Biochemist: The target is PurS, a subunit of phosphoribosylformylglycinamidine synthase from an unclassified Helicobacter: MIKVKIEVSTREGILDPEAKAIYTALLHIDDKVASLKKSTVFYIDLDVSCVNEANMKAIALCEELLVNLVIQDYKIEVLS

The starting binder is a nanobody, numbered sequentially along its chain: EVQLVESGGGLVQPGGSLRLSCAASGRTDYLFMMAWFRQAPGQEREFVAGIIIARDTTLYADSVRGRFTNSRDNSKNTLYLQMNSLRAEDTAVYYCAAPRIYSPFRRRRAELYAYWGQGTLVTVSS

Computed backbone of the complex, before any changes:
Amino acid sequence: MIKVKIEVSTREGILDPEAKAIYTALLHIDDKVASLKKSTVFYIDLDVSCVNEANMKAIALCEELLVNLVIQDYKIEVLS
Amino acid sequence: EVQLVESGGGLVQPGGSLRLSCAASGRTDYLFMMAWFRQAPGQEREFVAGIIIARDTTLYADSVRGRFTNSRDNSKNTLYLQMNSLRAEDTAVYYCAAPRIYSPFRRRRAELYAYWGQGTLVTVSS
Repeated sequence: MIKVKIEVSTREGILDPEAKAIYTALLHIDDKVASLKKSTVFYIDLDVSCVNEANMKAIALCEELLVNLVIQDYKIEVLS
Repeated sequence: EVQLVESGGGLVQPGGSLRLSCAASGRTDYLFMMAWFRQAPGQEREFVAGIIIARDTTLYADSVRGRFTNSRDNSKNTLYLQMNSLRAEDTAVYYCAAPRIYSPFRRRRAELYAYWGQGTLVTVSS
């Protein structure tokens, strides 16, 4: 069993409407907030025996379901 | 963790060739990707070439495409960079690097890379 951390966020240069809405609301609380970016993090346990297999499966999960590659980026870290 | 040691640098005339080696040791079972970067005096580190080990996929900077070839010896955990048709602008310290995190859009960014060798100097001069 190998655990992976997958962080999904909007790609640089692409507007994240939810983050913009949150940022606008934050400015009403504190006008010194300069920027906001948010990410979704998944922690997934994979029934595999090696790091290369864990990375390969995590990439497949991202590209098949978890990530819209048109507008999002992802980062995979194998935890041990 | 992972240790990277470069070799093969030297002085070569324009149009010449060199082959760089990067020997990996330690927790090499964690290596998913390896890359070459270079740094000329007063410049930031620049991506040169990379390989995604499990997919046997190679990446090249536009400035070196067609002249440089990345390859790997799996039995020795060694990454090679064959540099042909060398030019004066290729003069730099060449670094081997490996990331701890995989990201498809950041593979060319030095900030992704956690493990670095000490570098090997390549000088292209008449």

Where does it sit?

Structural biologist: Its CDR1 and CDR2 loops face a target helix bearing V51, N52, M56 and I59. CDR3 runs along the target strand from D73 to E77 and reaches loop residues R11, E12 and L69. None of these binders has been made or assayed, so structures and outcomes alike are predictions.

Biochemist: What would you expect from swapping binder F105 for histidine, F105H?

Structural biologist: Weaker binding, likely. This CDR3 phenylalanine packs against the target's R11, L69 and D73. Histidine adds a hydrogen bond to D73 but loses L69, and binder F32 loses some helix contact. The smaller, polar ring probably covers this patch less well.

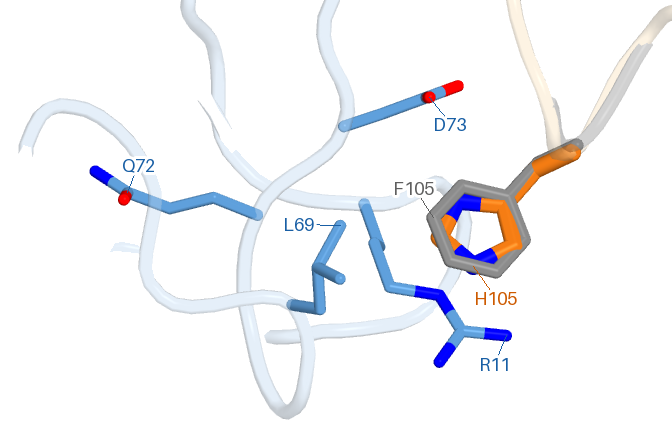
F105H beside target R11, L69 and D73, with the old side chain gray, the new one orange and target residues blue. Here and below, any dashes link polar atoms that lie close in one sampled model; the description keeps to bonds found in a majority of the models.

Biochemist: Does R106E, next along CDR3, sacrifice binding strength?

Structural biologist: No, predicted strength improves. Arginine forms a salt bridge with target D73 but lies near the positive K37 and K75. Glutamate pairs with K75 instead, which apparently outweighs its proximity to the target's acidic E12 and D73 and the loss of binder R109's bridge to E12. This mutant becomes the best design so far.

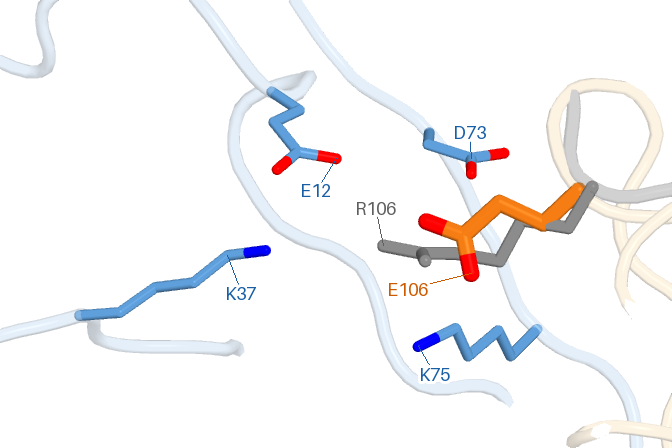
R106E with target E12, K37, D73 and K75.

Biochemist: Were the binder to carry Y102H and S103G, how would it fare?

Structural biologist: Likely far worse than the best design so far. Binder Y102 packs on target I59 and Y74 and pairs backbones with I76, while S103 hydrogen-bonds to D73 and Y74. The mutant has no reliable pose. Lost packing or a floppier loop could be responsible.

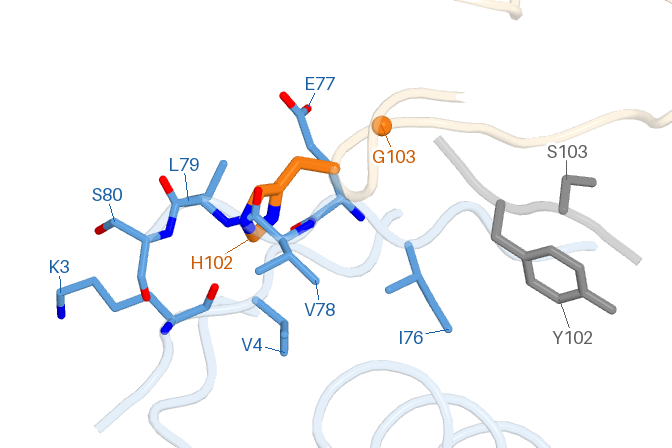
Y102H and S103G laid onto the earlier design's pose, with target I76, E77 and V78.

Biochemist: What would you expect from Y30E in CDR1 with R55L in CDR2?

Structural biologist: Stronger binding, probably. The contacts hardly explain it: binder position 30 still rests on target V51, and 55 on M56. Leucine may suit a greasy methionine better than arginine does, but I can't divide the credit. Both swaps carry forward.

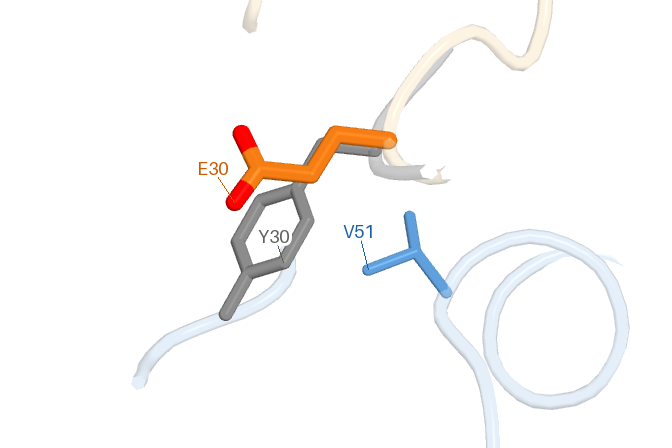
Y30E beside target V51.

Biochemist: Do L31N and P104S cost binding strength?

Structural biologist: Yes, the predicted loss is large. Binder L31 makes a backbone hydrogen bond to target N52, and P104 leans on Y74. With two small polar replacements, no dependable pose emerges. Either swap might remove nonpolar support that its loop needs.

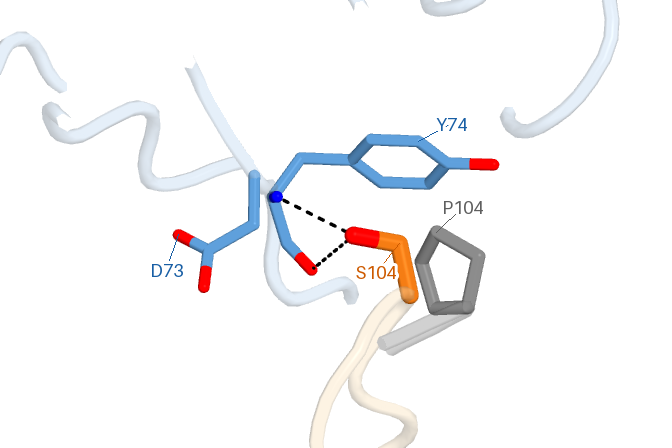
P104S with target D73 and Y74.

Biochemist: How would a mutant with P104Y and F105Y fare?

Structural biologist: Likely better than the best design so far. Binder Y104 keeps proline's contact with target Y74, reaches L69, and makes backbone hydrogen bonds to D73 and Y74, plausibly helped by the amide hydrogen that proline lacks. Y105 keeps phenylalanine's packing and adds hydrogen bonds to R11, L69's backbone and, through its own backbone, D73. The pair carries forward.

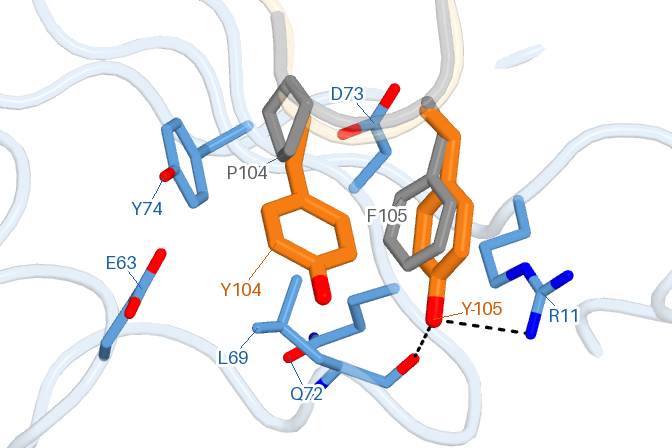
P104Y and F105Y with target R11, L69, D73 and Y74.

Biochemist: What would you expect from F32H with L112E?

Structural biologist: Much weaker binding, likely. Binder F32 lies across the target's N52, N55, M56 and I59, whereas L112 in CDR3 only grazes K75. The mutant finds no convincing pose. I suspect the more polar ring at 32, though glutamate could also disturb CDR3.

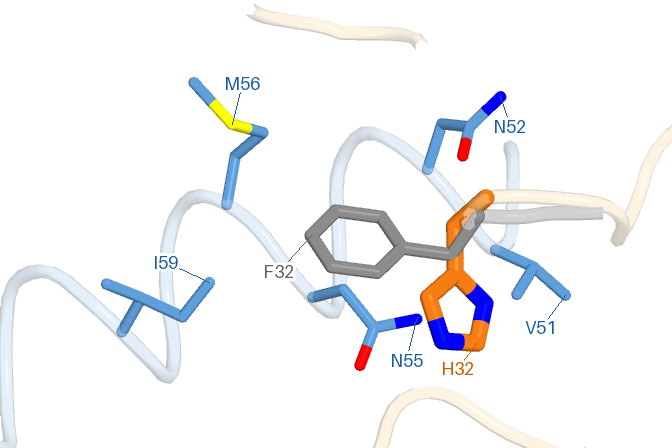
F32H laid onto the earlier design's pose, with target N52, N55, M56 and I59.

Biochemist: Does F32Q with R100K sacrifice strength?

Structural biologist: Yes, heavily, by prediction. Glutamine hydrogen-bonds to target N55 and I76's backbone but gives up the ring's packing on N52, M56 and I59. Binder E30, L31 and L55 lose helix contacts too. In CDR3, lysine merely brushes target E77, where arginine packs.

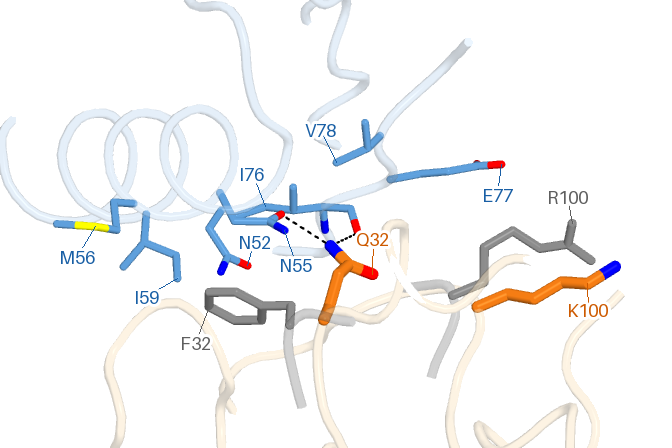
F32Q and R100K with target N55, M56, I59, I76 and E77.

Biochemist: Were it to carry D29E and F32Q, how would it fare?

Structural biologist: Likely far worse than the best design so far. Either acid at binder position 29 only skims target V51. Glutamine again trades broad packing for hydrogen bonds, and the same neighbors slip, which points toward the shared swap.

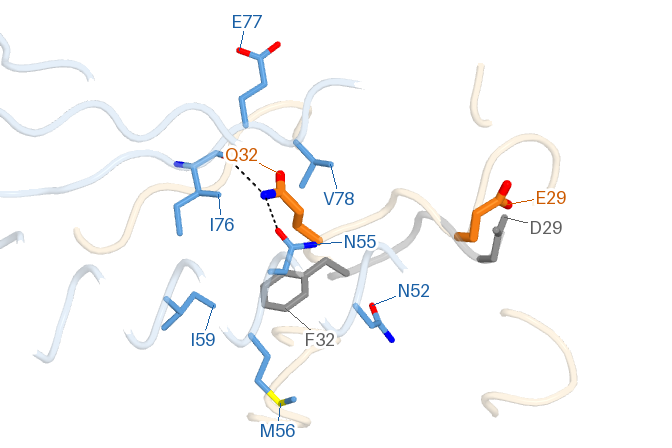
D29E and F32Q with target N52, N55, M56, I59 and I76.

Biochemist: What would you expect from R100K alone?

Structural biologist: Roughly unchanged binding. Lysine keeps the charge but only brushes target I76 and E77, and binder A54 loses its contact with N52. Arginine's closer fit on E77 seems to matter little, and the design stays as it is.

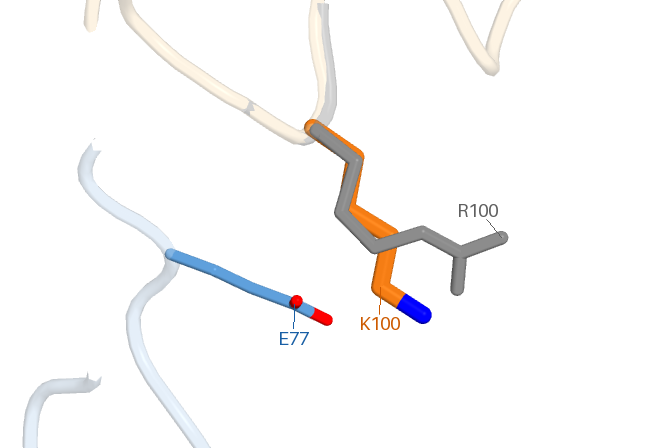
R100K beside target E77.

Biochemist: Does F32Q alone sacrifice strength?

Structural biologist: Yes, the predicted drop is large, so this swap is enough to explain both double mutants containing it. Its hydrogen bonds to target N55 and I76 apparently cannot replace a ring covering the nonpolar M56 and I59.

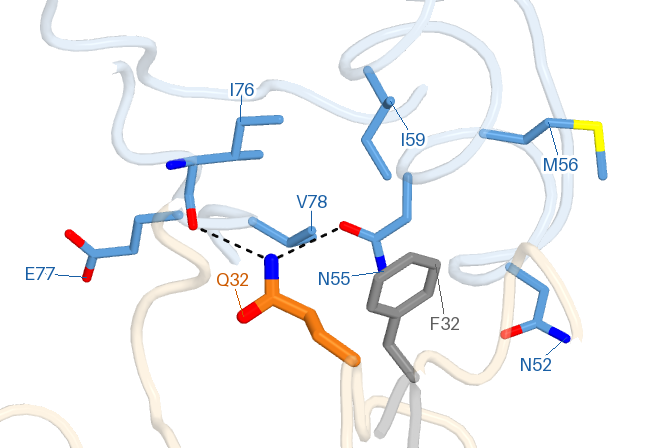
F32Q with target N52, N55, M56, I59 and I76.

Biochemist: How would the binder fare with S103N and Y104S?

Structural biologist: Likely far worse than the best design so far. Binder S103 hydrogen-bonds to target D73, and Y104 covers L69 and Y74. The mutant has no trustworthy pose. Serine lacks the bulk for that cover, and asparagine may crowd the strand, so either could contribute.

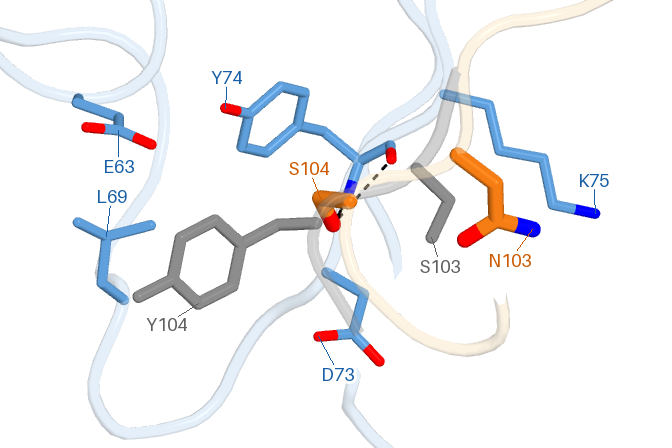
S103N and Y104S with target L69, D73, Y74 and K75.

Biochemist: What would you expect from F32A?

Structural biologist: Weaker binding, likely, though the drop is smaller than with glutamine. Alanine loses the ring's packing and just reaches target N55, while binder L55 shifts from M56 to I59. Perhaps a gap on this partly greasy surface costs less than a buried polar group.

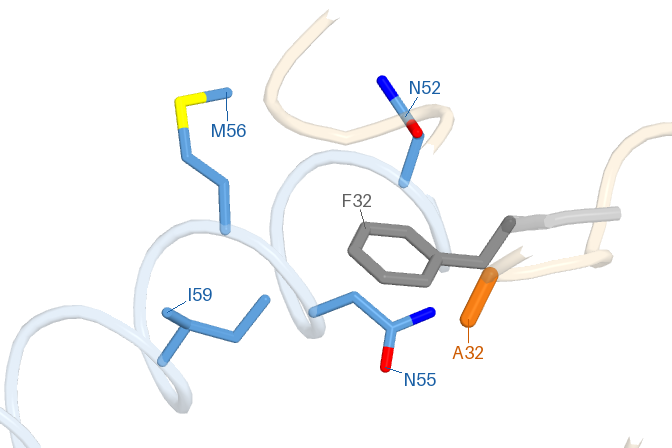
F32A with target N52, N55, M56 and I59.

Biochemist: Do E30A and Y104L give up strength?

Structural biologist: Yes, the modelled binding weakens. Alanine keeps little of glutamate's contact with target V51. Leucine retains the backbone hydrogen bonds and Y74 packing but misses L69, and binder Y105 loses its L69 packing and R11 hydrogen bond. The tyrosines may support each other, though E30A could share the blame.

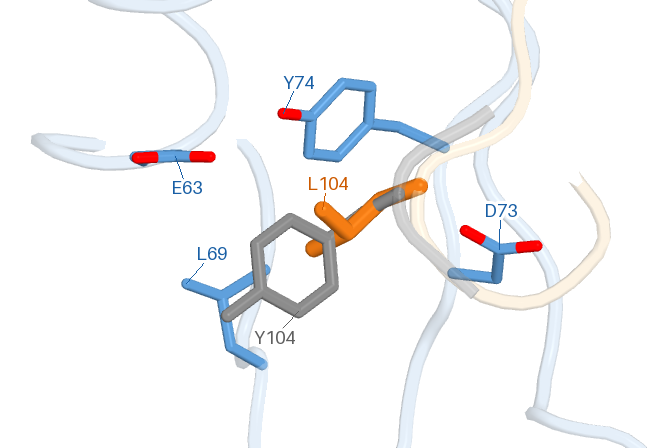
Y104L with target E63, L69, D73 and Y74.

Biochemist: Were the binder to carry D56G in CDR2, how would it fare?

Structural biologist: Likely on par with the best design so far. Neither residue makes steady contact with the target, and binder A54's lost contact with N52 seems cheap. The swap isn't kept.

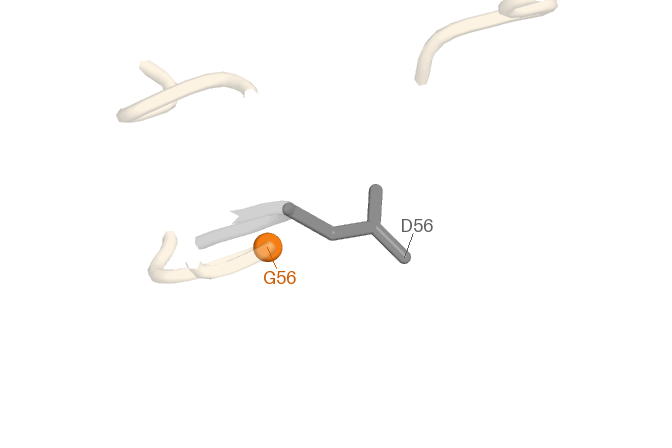
D56G, with no target residue close enough to be drawn.

Biochemist: What would you expect from D29E with R100K?

Structural biologist: Roughly unchanged binding. The binder's acid grazes target N52 instead of V51, and lysine packs on E77 as arginine does. Both swaps preserve charge, and neither is kept.

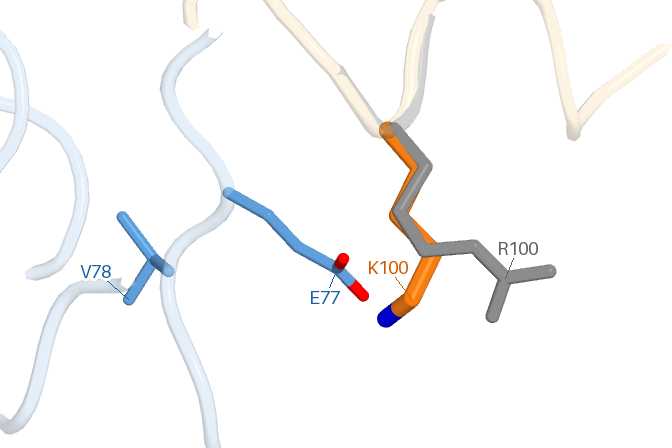
R100K with target E77 and V78.

Biochemist: Does Y102K with Y105Q sacrifice strength?

Structural biologist: Yes, the computed loss is large. The binder gives up one ring on target I59 and Y74 and another on R11, L69 and D73, and no reliable pose remains. Flexible polar chains presumably replace that flat packing poorly.

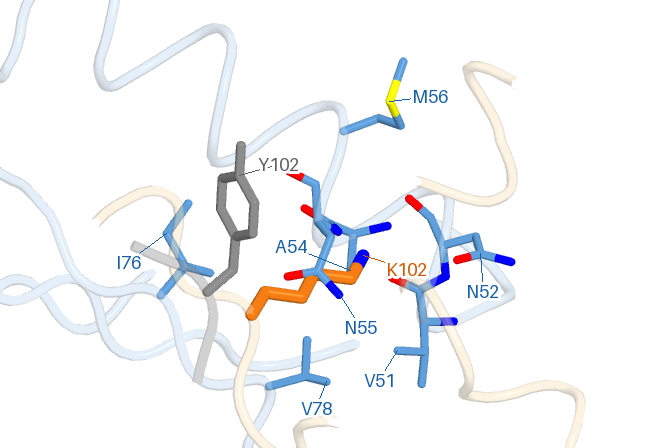
Y102K laid onto the earlier design's pose, with target N55, M56 and I76.

Biochemist: How would a mutant with E30F and Y102R fare?

Structural biologist: Likely far worse than the best design so far, with no credible pose. Binder position 30, against target V51, holds a ring in the starting design, so I suspect the charge replacing Y102 beside I59 and Y74. Still, position 102 never changes alone.

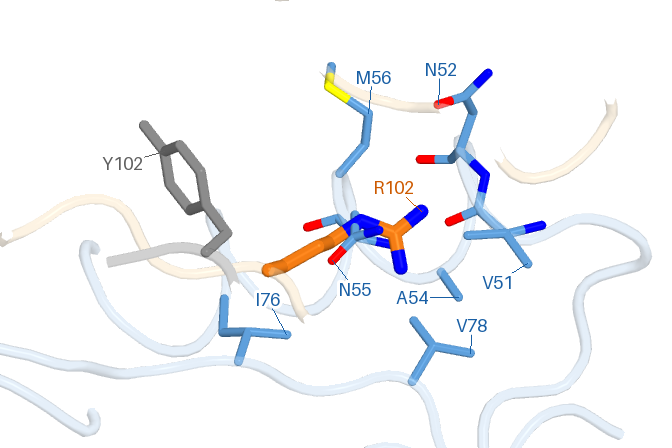
Y102R laid onto the earlier design's pose, with target N55, M56 and I76.

Biochemist: What would you expect from E106G?

Structural biologist: Weaker binding, likely. Glycine loses the salt bridge to target K75 and only grazes D73. Binder R109 regains its bridge to E12, but E30 and F32 each lose a helix contact. This suggests glutamate contributes something beyond removing arginine, although glycine may also loosen the loop.

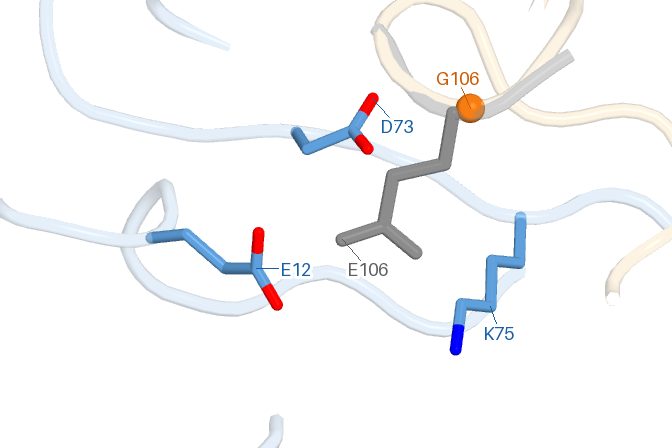
E106G with target E12, D73 and K75.

Biochemist: Which design is best overall?

Structural biologist: The one carrying Y30E, R55L, P104Y, F105Y and R106E, predicted to bind far better than the start, with a confidently modelled interface: EVQLVESGGGLVQPGGSLRLSCAASGRTDELFMMAWFRQAPGQEREFVAGIIIALDTTLYADSVRGRFTNSRDNSKNTLYLQMNSLRAEDTAVYYCAAPRIYSYYERRRAELYAYWGQGTLVTVSS

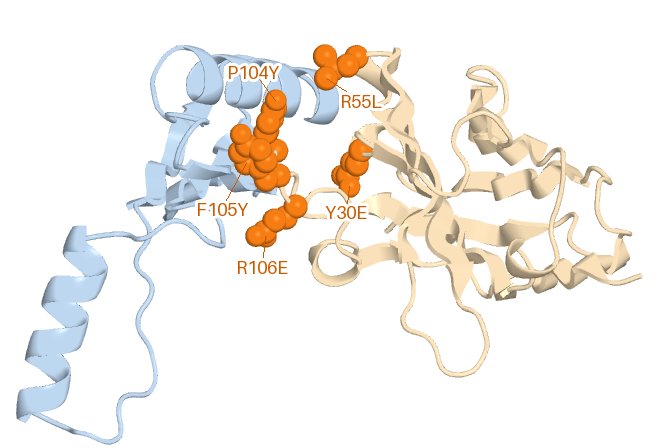
The whole final complex, with the target pale blue, the binder pale orange and side chains that differ from the start as orange spheres.

Biochemist: So what does this target want from a binder?

Structural biologist: The predictions favor phenylalanine at binder position 32, covering target M56 and I59, and a CDR3 that pairs backbones with the target strand. There they favor tyrosines at 102, 104 and 105 over I59, Y74, L69 and R11, serine at 103 for D73, and glutamate at 106 facing K75. Binder E30 and L55 are favored together against the helix. Evidence for 30, 55 and 102 to 104 comes only from paired swaps, while 29, 56 and 100 tolerate the changes tried.

They disfavor shrinking those rings or replacing them with more polar side chains such as histidine or glutamine, even when a hydrogen bond is gained. They also disfavor arginine at 106, near the target's lysines.